# Designing a minibinder against ribonuclease D

The target is the 3'-5' exonuclease domain of ribonuclease D from Jannaschia sp.

Target sequence: HTITTTDELAAYCARAATQPYVTVDTEFLRERTYFAQLCLVQVAMPGTDDTDAVLIDPLAEGLSLEPLYELFRNVNVVKVFHAARQDLEIFFVEGGLVPTPLFDTQVAAMVCGFGDQVGYETLVRRIAKANLDKSSRFTDWSRRPLSDAQKVYALADVTYLREIYEYLSAEL

Starting minibinder sequence: REVLRHLRRGGYTAIVIAAEDAAAVVEELVAETLARHDADVERDPEGGTVTLTSPDAILVIVIYPLRGPPGEPPVVVVHAVERR

Predicted starting complex, target first:
């Protein structure tokens, strides 16, 4: 469920590479650094299986993110974000690349009539018909182990995004 | 050195370009859209967003300036989404 080794990451990304899209989010710290420090990556592929959405621990000793970066370069898999600017900068700084192809659900929501710069929680409520628990949003994402509440929150940032992407992309 | 992706019908694209080229690329997308649609153009200078609205379509263009790691120049991602 939480990926801490390069072999686990490569296995997940090989599965993800066969999918039309993945949803992606990050958690980070911006303490006393010019660039945000990457603390967690969340990825989900289409489906409802418990193994389809994962946490990736970039702080795990010995873990290489290169399999994830290869997925991010794979033009056959859309990388779906909500309000992507910060996430894109983190990956550009950390990995020297920008995930491609990119779909930002905040921008798509604008053309679909949901309003300017709508929050993820608004789309989860209006499209996925669910309510997010945001209580872990502003916690220390660099601490290990992550709490169960942090894991649930982080996964929710990519699981509901699948339904949001499917809805918005169909409306285009 | 440069990877360019054309805006594709159906209805989104994102391209990565040098920061100094961003304005020209955005204005080319706007001009191509106005050649095909009678659209109102709204620019948000603070938010980096251009919205084109016609009876037939809405196009939103967003600019994401990304700072580079030390020794690398900044880039811009131009993301555009269109609904017909």

All structures and outcomes described here are computed predictions, not measurements.

## Around the target's V111 and L102

What happens with the binder mutation I58->R? The original isoleucine sits in a loop and rests against target V111. Predicted binding is greatly improved, and this variant becomes the reference, the design on which new mutations are made and judged. R58 only grazes V111, while binder Y12 gains a hydrogen bond to the target's D104 backbone and contacts with V107 and A108. The benefit may therefore be indirect, coming from how the binder settles.

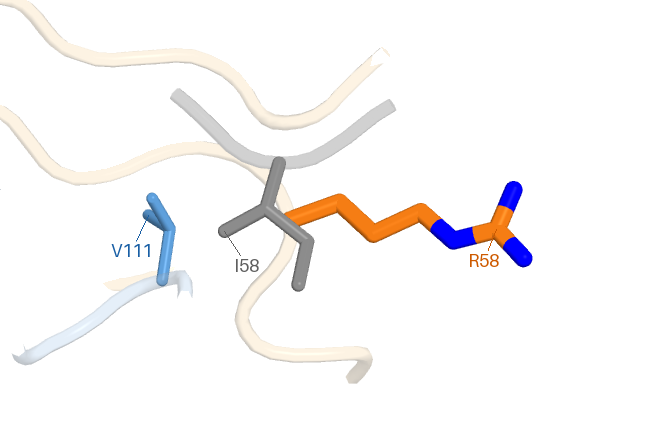
I58->R beside target V111, with the old side chain in gray, the new one in orange and the target in blue. The close-ups each come from a single predicted structure, whose polar contacts are dashed; the text counts only contacts that most of the models share.

How does R5->A, R58->K and P69->R fare as a set? In the reference, R5 touches target T100, R58 grazes V111, and P69 lies against F92 and V93. The set is predicted to destabilize the complex and is dropped. K58 and R69 hydrogen-bond to the target backbone at M110 and V93, but A5 loses T100 and R69 loses F92. The lost packing may outweigh the new bonds, though no single mutation can be blamed.

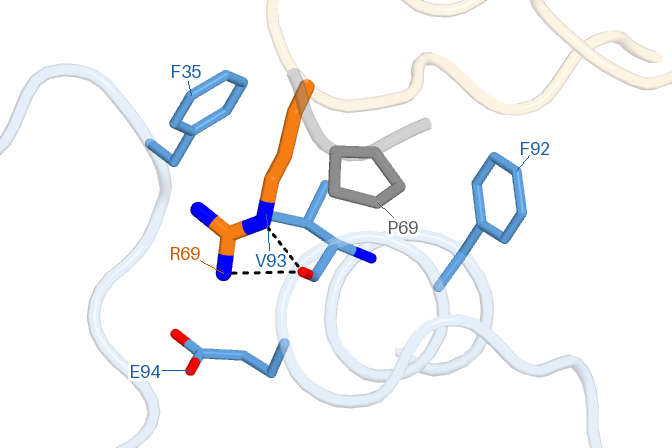
P69->R with target F35, F92, V93 and E94.

What if R58->K comes with L7->H and A14->V instead? L7 and A14, on the binder's first two strands, touch target P101 and L102 respectively, while R58 skims V111. Predicted binding is improved, and all three mutations enter the reference. H7 spreads across target T100, P101 and L102 and hydrogen-bonds to the L102 backbone. V14 offers L102 a larger nonpolar surface, and K58 again bonds to the M110 backbone. Any of these could contribute.

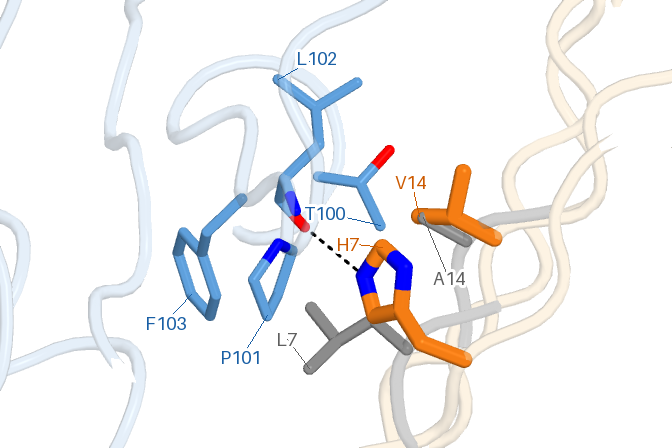
L7->H and A14->V with target T100, P101, L102 and F103.

What does G11->W do on its own? This loop glycine makes only faint contact with target L172. The mutation is predicted to destabilize the complex greatly, so glycine stays. W11 reaches target V78, P101, L102, F103 and L172, but binder H7 loses its backbone hydrogen bond and its hold on T100 and P101. The large ring probably displaces the first strand, and the loop may also need glycine's flexibility.

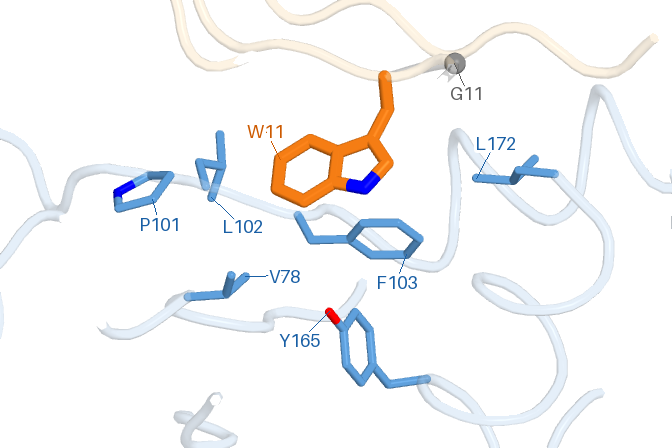
G11->W with target V78, P101, L102, F103, Y165 and L172.

How about P73->L, V77->Y and R84->I? P73 brushes target F92, V77 lightly meets L88, V98 and L102, and R84 touches L172 and hydrogen-bonds to its backbone. Predicted binding is essentially unchanged, and the reference stands. Y77 fits more closely against the same target residues and bonds to the P99 backbone, while L73 stays peripheral and I84 loses steady contact. A gain and a loss may be cancelling.

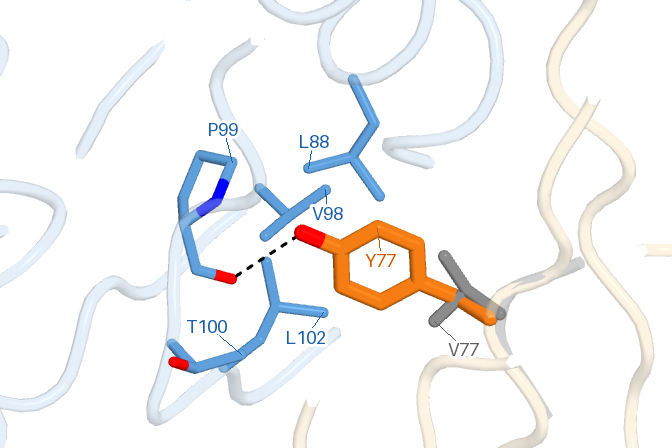
V77->Y with target L88, V98, P99, T100 and L102.

## The target's helices and their flanking loops

What comes of G48->D, L59->R and V60->A? Loop residue G48 has no lasting target contact, while on the fifth strand L59 skims target V111 and V60 rests on M110 and V111. Predicted binding is slightly improved, making this variant the reference. D48 forms a salt bridge with target R85, and binder T49 adds a hydrogen bond to the same arginine. Since R59 and A60 make only light contact, the charge pairing is a plausible cause, though it is not isolated.

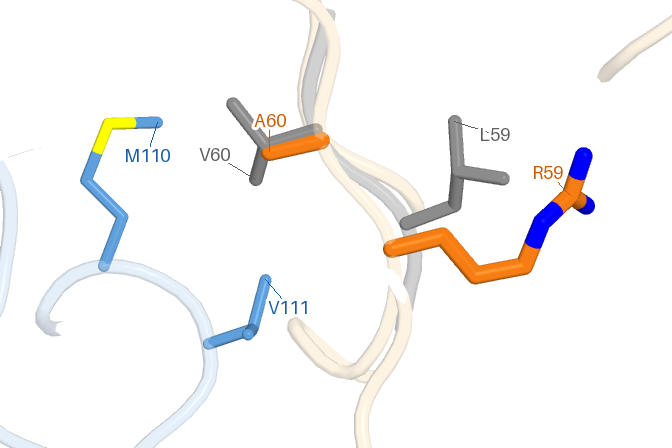
V60->A and L59->R with target M110 and V111.

Where do H7->L, Y12->F and P70->D lead? H7 now touches target P101, and P70 touches F35. Y12 lies among target F103, D104, V107, A108 and L172, hydrogen-bonded to the D104 backbone. Predicted binding is reduced, and the variant is set aside. L7 and F12 keep the old packing, but the hydrogen bond goes with the tyrosine hydroxyl, and D70 leaves F35. Either loss could matter.

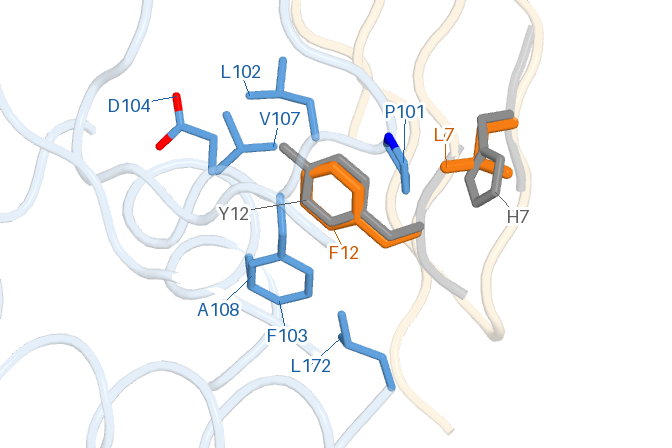
Y12->F and H7->L with target P101, F103, D104, V107, A108 and L172.

What is the effect of D48->R, T49->R and P69->R? D48 and T49 both engage target R85, and P69 sits against V93. Predicted binding stays about the same, so the reference holds. R48 puts a like charge near R85, but R49 finds a salt bridge with target D116 and R69 bonds to the V93 backbone. These new interactions may compensate, which suggests that the salt bridge to R85 is replaceable.

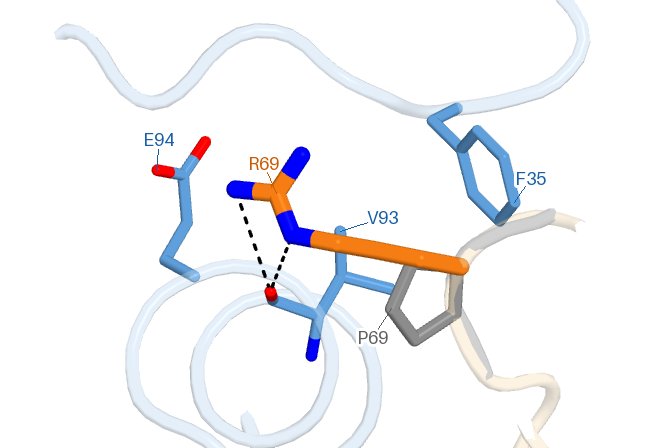
P69->R with target F35, V93 and E94.

Do H7->R, R9->F and V62->M shift the balance? H7 contacts target P101, R9 contacts V78, and V62 lies on V107 and M110. Predicted binding is effectively unchanged, and none is kept. R7 only brushes target V75 and T100, F9 adds Y165, and M62 keeps the valine's partners. Extra aromatic packing may offset the looser contact at binder position 7.

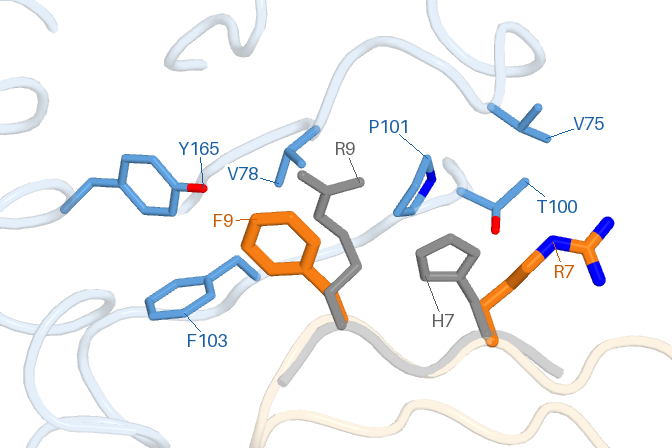
R9->F and H7->R with target V75, V78, T100, P101, F103 and Y165.

What about the aromatic set T51->Y, T53->F and L66->Y? T51 rests on target M110, T53 grazes it, and L66 nestles against L88, E89 and F92. The variant is predicted to destabilize the complex and is discarded. Y51 and F53 extend to target D116, and Y66 bonds to the R85 backbone. However, binder Y64 loses L88 and binder R67 loses its backbone hydrogen bond to E89, so the added bulk may disturb an existing fit.

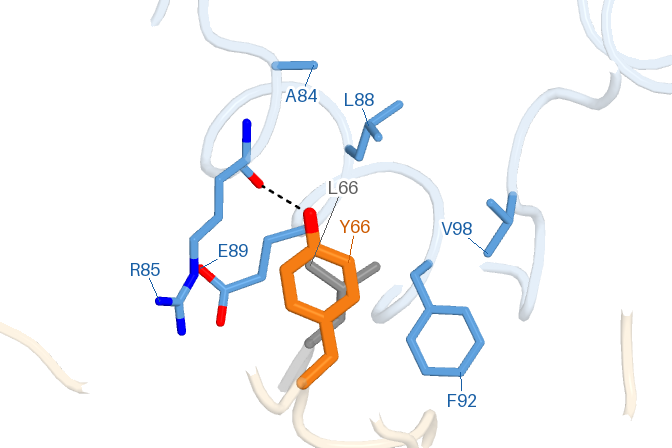
L66->Y with target A84, R85, L88, E89, F92 and V98.

## The binder's sheet and its aromatic residues

How does Y12->F behave alongside K58->V and P69->R? Y12 bonds to the target's D104 backbone and lies between F103 and the V107 helix, K58 now just skims V111, and P69 touches V93. Predicted binding is roughly unchanged, leaving the reference in place. F12 loses the hydrogen bond and moves toward target V78 and L102, V58 remains marginal, and R69 bonds to the V93 and E94 backbones. The hydroxyl seems dispensable in this combination, perhaps because other contacts compensate.

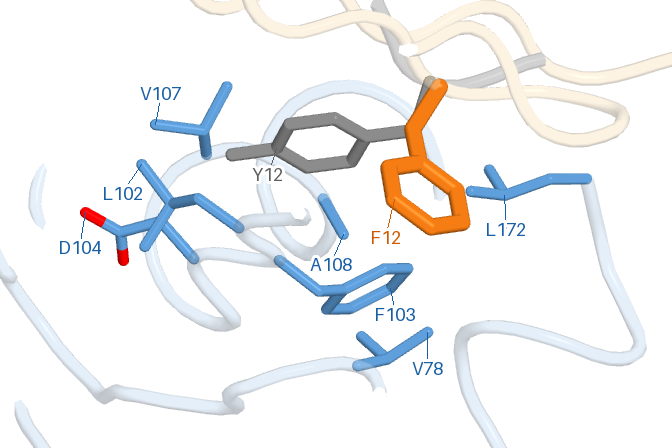
Y12->F with target V78, L102, F103, D104, V107, A108 and L172.

What follows from H7->F, Y64->L and R84->F? H7 meets target P101, Y64 lies on R85 and L88, and R84 hydrogen-bonds to the backbone of A170, E171 and L172. Predicted binding is reduced, so these mutations are left behind. F7 adds target V75 and T100, L64 loses L88, and F84 touches L172 without any of the hydrogen bonds. Losing that polar attachment is one possible explanation.

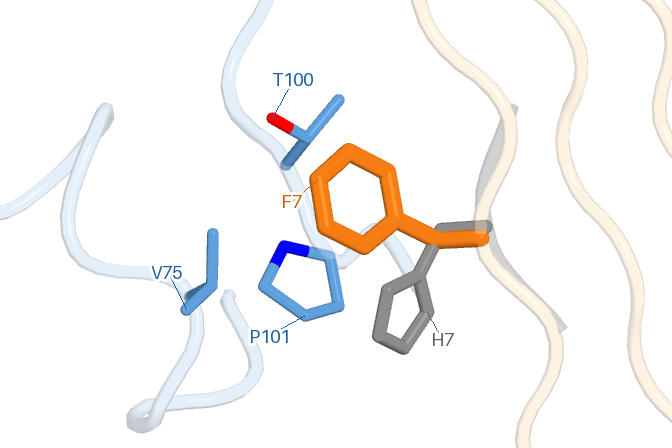
H7->F with target V75, T100 and P101.

And Y12->V, R59->D and V81->F? Y12 spans target F103, D104, V107, A108 and L172, R59 grazes V111, and V81 rests on V107 and V111. Together they are predicted to destabilize the complex and are not retained. V12 keeps only F103 and L172 and lacks the hydrogen bond to D104, while F81 spreads onto much of the tyrosine's former surface. A ring arriving from the sixth strand may be a poor substitute, although D59 could also contribute.

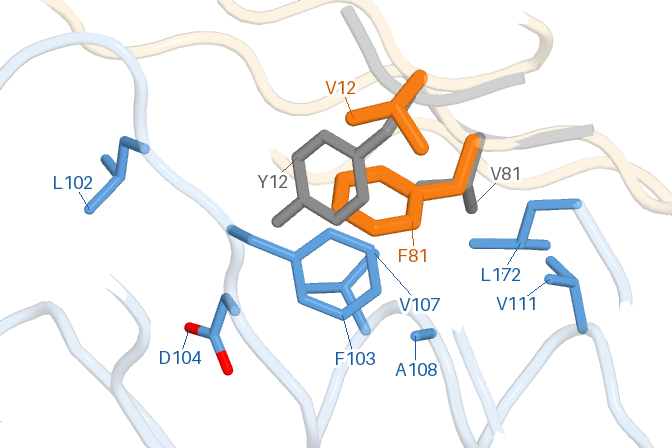
Y12->V and V81->F with target F103, D104, V107, A108, V111 and L172.

What does Y64->Q do alone? This fifth-strand tyrosine lies against target R85 and L88. Predicted binding is about unchanged, and the reference keeps Y64. Q64 touches only R85, which loses its bonds to binder D48, T49 and P65 but gains one to the G47 backbone. The ring appears nonessential, and R85 seems to accept several arrangements of polar partners.

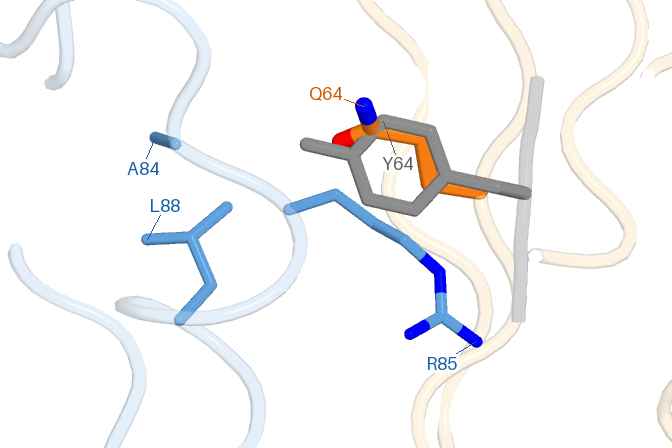
Y64->Q with target A84, R85 and L88.

## Near the target's T100 and M110

Does the charge reversal R5->E matter? R5, on the first strand, makes only glancing contact with target T100. Predicted binding remains much the same, and the mutation is not adopted. E5 and binder H7 both touch T100 and hydrogen-bond to it. Such bonds at the rim may be worth little more than the bonds to water they replace.

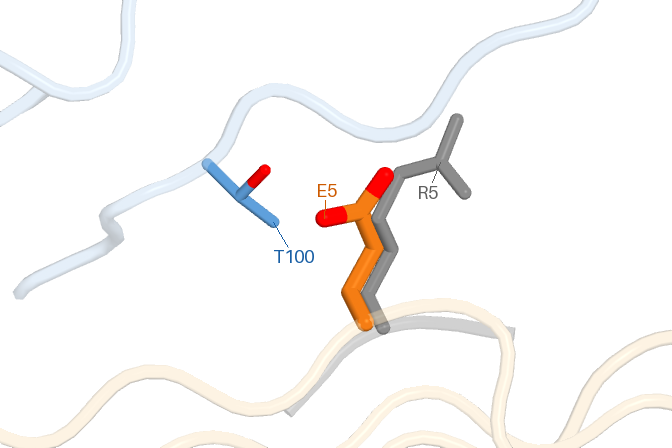
R5->E with target T100.

How does the complex respond to A57->Y? This loop alanine lies just within reach of target M110 and V111. Predicted binding is practically unchanged, so A57 remains. The tyrosine makes equally faint contact, probably because its ring sits outside the interface.

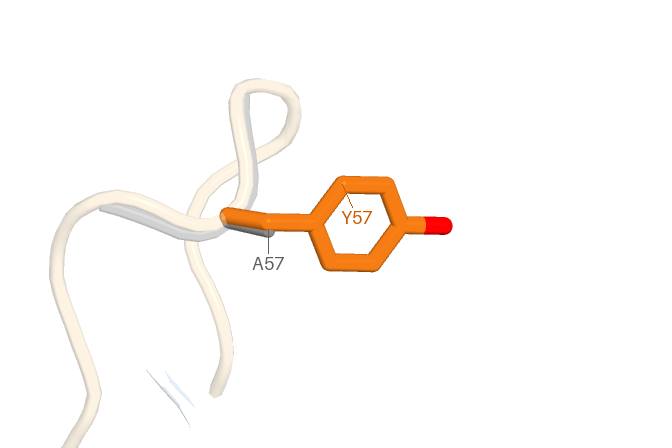
A57->Y, with no target residue close enough to be drawn.

What results from V14->W, T53->F and H79->L? V14 touches target L102, T53 brushes M110, and H79 sits on L102 and V107. Predicted binding is reduced, and the reference is retained. W14 extends to target V98, P99 and T100, F53 settles on M110, and L79 keeps the histidine's partners. Binder Y12, however, loses its packing against D104 and V107, suggesting that the new side chains shift the sheet.

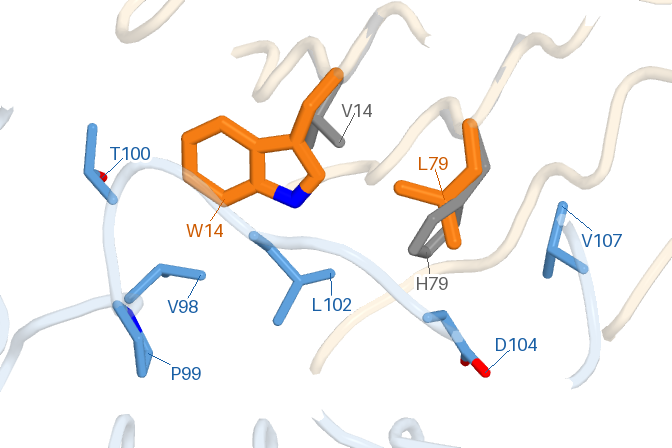
V14->W and H79->L with target V98, P99, T100, L102, D104 and V107.

## The whole interface

The best design carries L7->H, A14->V, G48->D, I58->K, L59->R and V60->A. Its predicted binding is greatly improved over the start, and its interface is modelled with confidence.

Final sequence: REVLRHHRRGGYTVIVIAAEDAAAVVEELVAETLARHDADVERDPEGDTVTLTSPDAKRAIVIYPLRGPPGEPPVVVVHAVERR

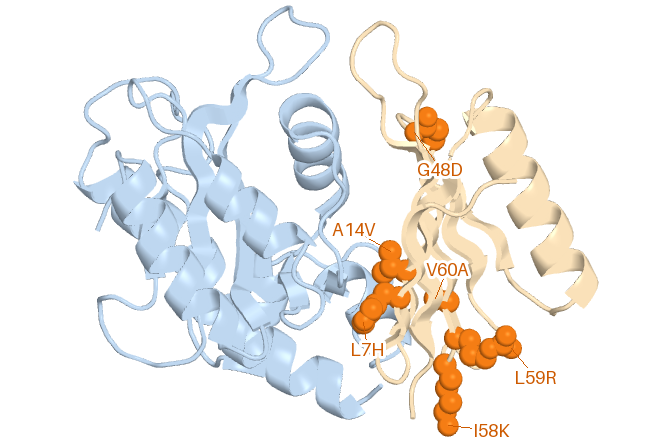
The final complex, with the target in pale blue, the binder in pale orange and side chains that differ from the start as orange spheres.

The predictions favor a binder sheet that covers the target's nonpolar surface with modestly sized side chains. Binder V14, V62, H79 and V81 cover target L102, V107, M110 and V111, while binder L66 and V75 meet the helix bearing F92. Tyrosine is the best-supported choice at binder position 12, combining broad packing with a hydrogen bond to the target backbone, although phenylalanine is tolerated in one combination.

Around that center, the predictions favor polar residues. The clearest single gain comes from arginine in place of isoleucine at binder position 58, where the best design has lysine. Binder D48, R67 and R83 pair with the opposite charges of target R85, E89 and E171, and binder R84 bonds to the backbone around target L172. The first of these pairs appears replaceable, and the other two are untested.

The main thing to avoid is tryptophan in place of binder G11. Combinations that put aromatic rings at binder positions 14, 53, 66 or 81 also reduce predicted binding, though individual blame is uncertain. On this target, extra contacts seem to help little when they unseat those already in place.